Scientist: The target is a helix-turn-helix domain-containing protein: MDAPEPSLTRHAALEPLLSVTELADYLGVPVQTVYDWRVHGKGPRAYRFGRRIKFAVSDVAAWLEARRDPPPSPPPGPVVPRRG

The starting design is a 94-residue minibinder: PKELVERIAKEVLADRLADARRKGRPFDSEQADKFAEQLERRLRKLEPSAEVLLGENPKIGDYGGLIYFGRNAYVAVIKEKDGNVTFEFWEIPQ

Modelled complex:
């Protein structure tokens, strides 16, 4: 039984919270996309404060890290033609 | 149900705008809270699980929300600038 991994970011102080609109602007996506993620169980974890949907910067960062593409594969080396 | 939810949302918005005008104040976060509450209450008469959440950014006058109604989800966005209010509404596909 392993302990959970530490979060990607830990801060002792309160962190900023983003609205849906602020997150959309930060990511460069339409607001509709963030709402779509919310409906379909995708995107960063969110908090509810009363009726408001907010995103912690640390949760956004963790979500972004999980979505990094692997490094590109090196290109194939030059092919030496066979002498035929 | 898109047309029904949109019609109810527009009726609630009209009531909130009339209230803001009576008070001599622009549509703001307080009105957005009341919009969401009243819309949710009306929708729950038809679908008891209905829920209205806010994703707004008041700094730029954007008062948007997510509406769950039955199996469907909708977005309502209310934008306020210089006392003028616009309304956008769309369904999120399943």
């Amino acid at each position: 039984m392993d302990a959970p991994e530490p979060s990607l970011t830990r801060h002792a102080a309160l962190e900023p919270l983003l609205s849906v609109t602020e997150l959309a602007d930060y990511l460069g996506v339409p607001v509709q996309t963030v709402y779509d993620w919310r409906v379909h169980g995708k995107g960063p974890r969110a908090y509810r404060f009363g009726r408001r949907i907010k995103f912690a910067v640390s949760d956004v960062a963790a979500w972004l890290e999980a979505r990094r593409d692997p490094p590109p594969s090196p290109p194939p080396g030059p092919v030496v033609p066979r002498r035929g | 149900p898109k047309e029904l939810v949109e019609r109810i949302a527009k009726e609630v918005l009209a009531d909130r705008l009339a209230d803001a005008r009576r008070k001599g104040r622009p549509f703001d976060s307080e009105q957005a809270d009341k919009f969401a509450e009243q819309l949710e209450r009306r929708l729950r008469k038809l679908e008891p699980s209905a829920e209205v959440l806010l994703g707004e950014n008041p700094k730029i006058g954007d008062y948007g929300g997510l509406i769950y109604f039955g199996r469907n989800a909708y977005v309502a966005v209310i934008k306020e600038k210089d006392g003028n209010v616009t309304f956008e509404f769309w369904e999120i596909p399943q």

How does it sit on the target?

Colleague: Every structure and effect here comes from computational prediction, with nothing measured in a lab. The binder's first strand pairs through the L54 backbone with target R51 and I53. Around it, binder D33, E40, E51 and E56 form salt bridges with the target's R48, R51 and R52. Binder L66, Y68, A73, V75 and I92 cover Y35 and V39 on a target helix.

Scientist: What does the mutation N57D, in the first strand, do?

Colleague: Predicted binding is stronger, so this becomes the working design. The asparagine only grazes target S19, T21 and E22, whereas aspartate settles against T21. That closer fit may outweigh having the target's negative E22 nearby.

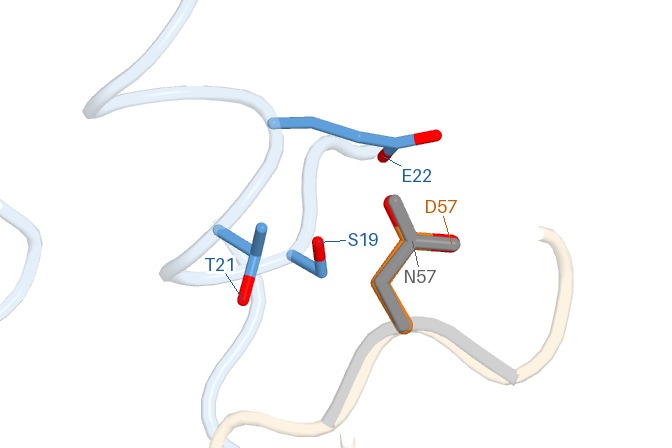
N57D, with the old side chain in gray, the new one in orange, and target S19, T21 and E22 in blue. Each close-up shows one of several predicted models, with close polar atoms joined by dashes; the discussion ignores those that don't recur across predictions.

Scientist: And D57Q at the same position?

Colleague: Predicted affinity falls sharply, so aspartate stays. Glutamine still meets target T21 and hydrogen-bonds to E22, but binder K59 loses its salt bridge to E22, possibly a poor exchange.

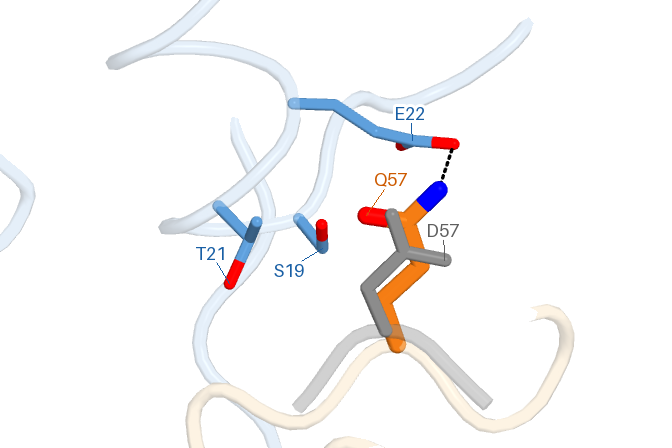
D57Q beside target S19, T21 and E22.

Scientist: What about D33R+G55Q+D62G, spanning the second helix and first two strands?

Colleague: Predicted binding is much weaker, and the candidate is dropped. It has no reliable placement, so its new contacts are unknown. Arginine replaces an acid paired with target R52, which suggests repulsion, but the other mutations could contribute.

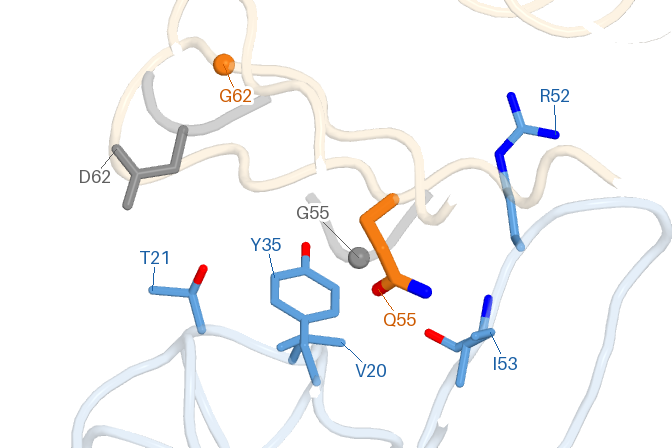
G55Q and D62G with target V20, T21, Y35 and R52.

Scientist: How does L66V, in the second strand, fare?

Colleague: It is predicted to weaken binding, so leucine remains. Leucine spans target Y35 and V39, while the shorter valine reaches only Y35. A new backbone hydrogen bond between binder G55 and target V20 apparently doesn't compensate.

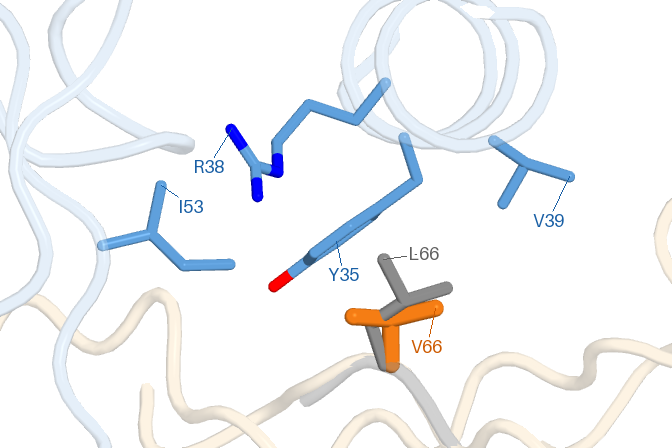
L66V near target Y35 and V39.

Scientist: And G55D+G65H+F69I, across the first two strands?

Colleague: Predicted affinity is about the same, and the working design stands. Aspartate adds packing and hydrogen bonds to target Y35 and the V20 backbone. Histidine, like glycine, only skims Y35, and position 69 makes no lasting target contact either way. Extra contacts need not bring a net gain.

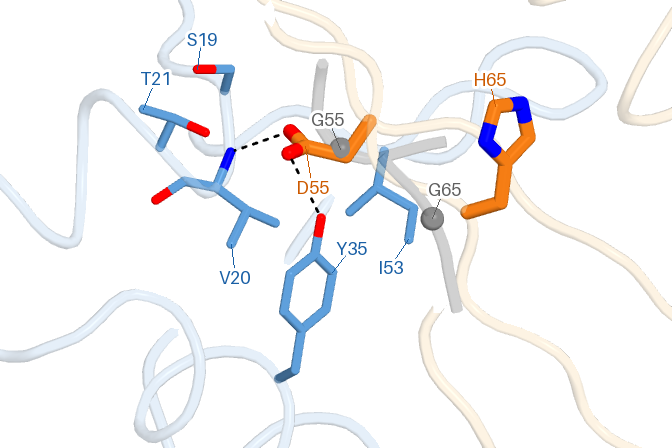
G55D and G65H with target S19, V20 and Y35.

Scientist: What happens with G55D+G64D, in those same strands?

Colleague: The pair is predicted to stabilize the complex and is carried forward. Both glycines hardly engage the target. Now D55 forms salt bridges with target R52 and K54, while D64 hydrogen-bonds to target T21 and Y35 and lies against the tyrosine. These gains seem to outweigh losing the binder's L54 backbone bond to target I53 and its K59 salt bridge, though neither mutation is isolated.

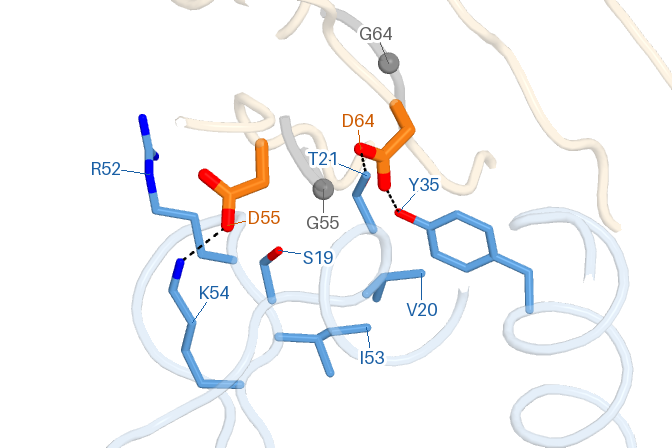
G55D and G64D, with the old binder overlaid on the new pose, near target T21, Y35, R52 and K54.

Scientist: How about E37D+D64G+G65H?

Colleague: Predicted affinity decreases, so none is kept. D37, in the second helix, gains a salt bridge to target R51, and histidine again scarcely reaches target Y35. Removing D64's hydrogen bonds is a plausible cost.

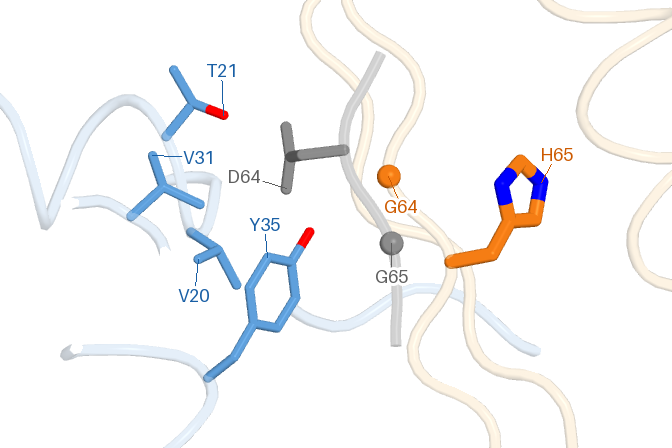
D64G and G65H near target T21 and Y35.

Scientist: And D57N+D64G, which restores two starting residues?

Colleague: That is predicted to destabilize the complex greatly, and both aspartates stay. N57 contacts target T21 and E22, but glycine gives up D64's hold on T21 and Y35. Their shares of the loss can't be separated.

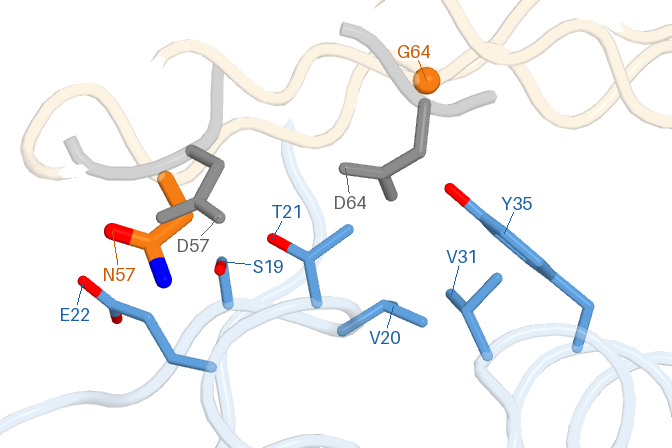
D57N and D64G with target T21, E22 and Y35.

Scientist: What does A36I+L54R do, in the second helix and first strand?

Colleague: Predicted binding is far weaker, so the working design is unchanged. Isoleucine rests on target R51 as alanine does. Arginine keeps the backbone bond to R51 but brings positive charge beside target R52, and binder V52 loses its own bond to R51. Repulsion may be disturbing the strand pairing.

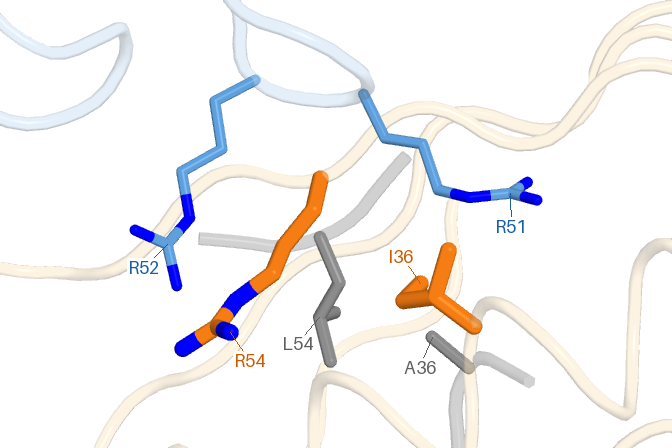
A36I and L54R beside target R51 and R52.

Scientist: And L53I+P93T+Q94L, in the first strand and the tail?

Colleague: Predicted affinity falls steeply, and the candidate is set aside. Threonine preserves the backbone hydrogen bond to target H40, and L94 adds packing there. At binder position 53, isoleucine still meets target R48 and I53 but loses R51. Its branching nearer the backbone may fit less well, though the tail could also matter.

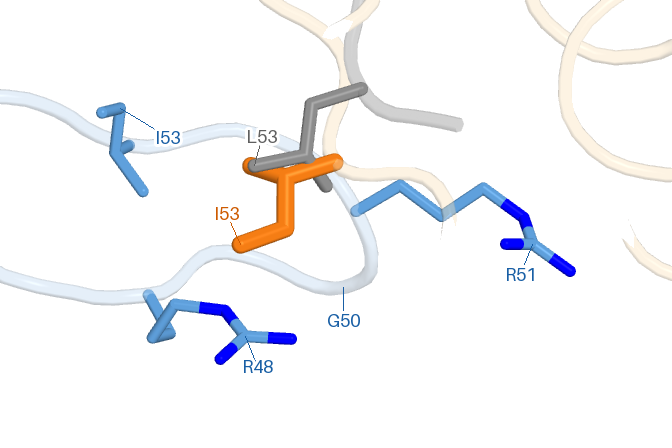
Binder L53I among target R48, R51 and I53.

Scientist: What comes of E37D+D55N+G65A?

Colleague: Predicted affinity rises, and all three enter the working design. D37 forms a salt bridge with target R51, which glutamate only brushes. N55 trades aspartate's salt bridges for packing on target V20 and Y35 and hydrogen bonds to T21 and Y35, a setting that may suit an amide able to both donate and accept. Binder E56 gains a backbone bond to T21, while A65 has no steady target contact. The credit belongs to the set.

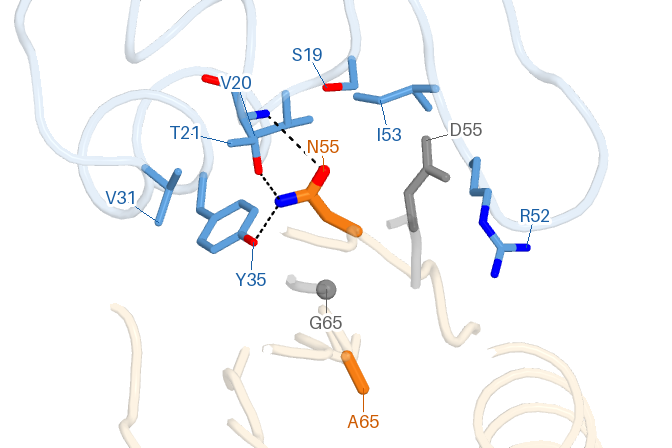
D55N and G65A with target V20, T21, Y35 and R52.

Scientist: How does D64G+A73V+D82G compare?

Colleague: It is predicted to weaken binding considerably and isn't adopted. Loop position 82 makes no lasting target contact, and position 73, in the third strand, still meets target V39. Glycine loses D64's bond and packing with target Y35, and binder E56 and D57 let go of target T21, which may explain the drop.

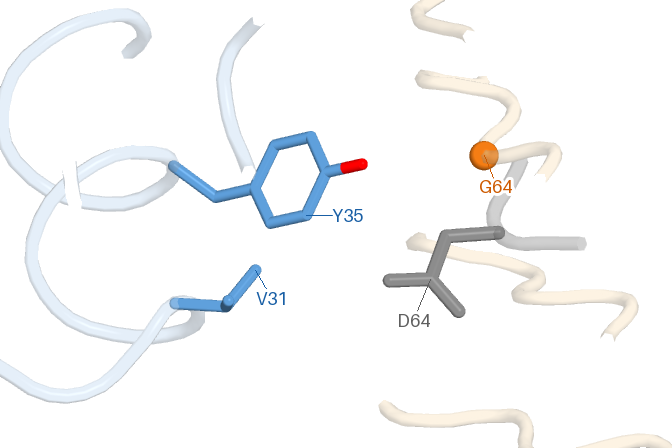
D64G near target V31 and Y35.

Scientist: And E40D+N55L?

Colleague: Predicted affinity decreases markedly, so neither is retained. D40, in the second helix, keeps the salt bridge to target R51, although binder A36 loses contact there. Leucine lies against target V20, Y35 and I53, but its side chain cannot replace asparagine's hydrogen bonds, probably part of the cost.

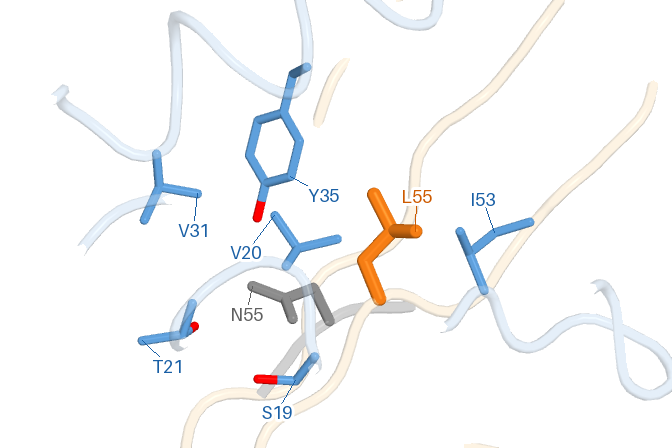
N55L with target V20, T21, Y35 and I53.

Scientist: What about A73V alone?

Colleague: Predicted binding is essentially unchanged, and alanine stays. Either residue touches target V39, while binder Y68 swaps its V39 contact for a hydrogen bond to target R38. This points toward D64G as the main cost in D64G+A73V+D82G.

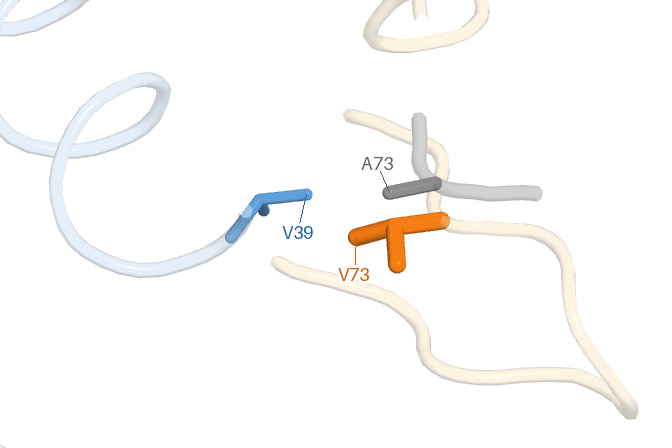
A73V beside target V39.

Scientist: And D57N+D64G+A73V?

Colleague: This candidate is predicted to destabilize the complex substantially and is discarded. Position 57 shifts from target T21 to E22, glycine forfeits the bond to target Y35, and binder N55 and E56 lose hydrogen bonding to T21. Since A73V alone is neutral, the two reversions are the likely cause.

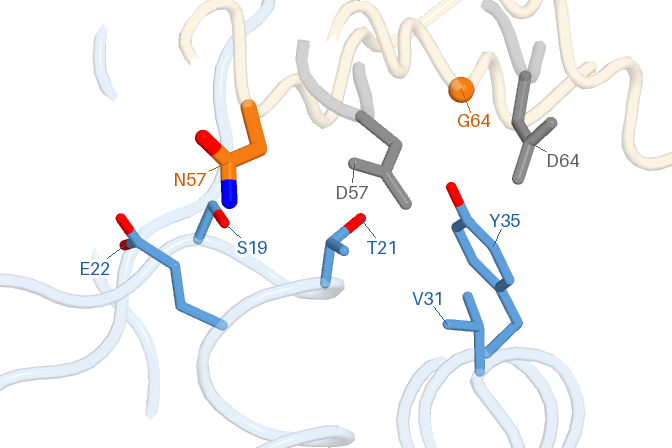
D57N and D64G near target T21, E22 and Y35.

Scientist: What does N55D do?

Colleague: Predicted affinity holds roughly level, so asparagine remains. Aspartate loses the contact with target Y35 but hydrogen-bonds to T21 and the V20 backbone. Either small polar residue seems to serve.

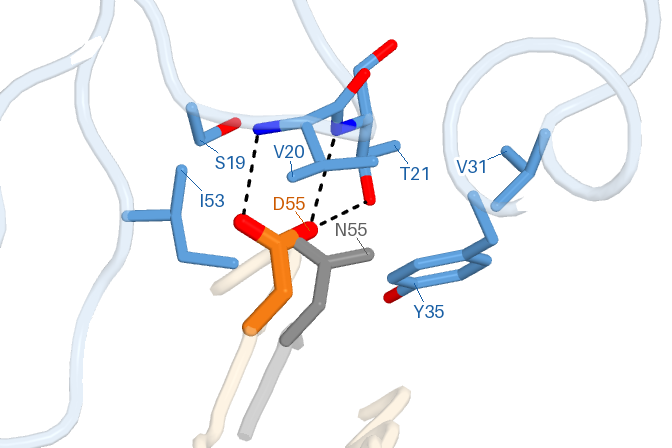
N55D with target V20, T21 and Y35.

Scientist: Which design comes out best overall?

Colleague: The one carrying E37D+G55N+N57D+G64D+G65A, with a confidently modelled interface and much stronger predicted binding than the start: PKELVERIAKEVLADRLADARRKGRPFDSEQADKFADQLERRLRKLEPSAEVLLNEDPKIGDYDALIYFGRNAYVAVIKEKDGNVTFEFWEIPQ

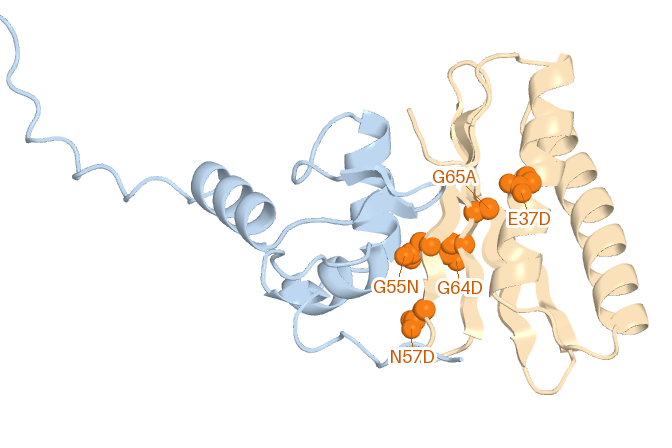
The final complex, with the target in pale blue, the binder in pale orange, and side chains that differ from the start as orange spheres.

Scientist: So what does this target want from a binder?

Colleague: The predictions favor acids at binder positions 33, 37, 40, 51 and 56 facing target R48, R51 and R52, around a paired strand bearing leucines at 53 and 54. Near target V20, T21 and Y35, they favor short polar side chains: asparagine or aspartate at 55, and aspartate at 57 and 64. Target Y35 and V39 take hydrophobic cover from binder L66, Y68, V75 and I92, with alanine or valine at 73.

They argue against glutamine at 57 and valine at 66. Less certainly, because these come in combinations, they also disfavor glycine at 64, leucine at 55, isoleucine at 53, and arginine near target R52.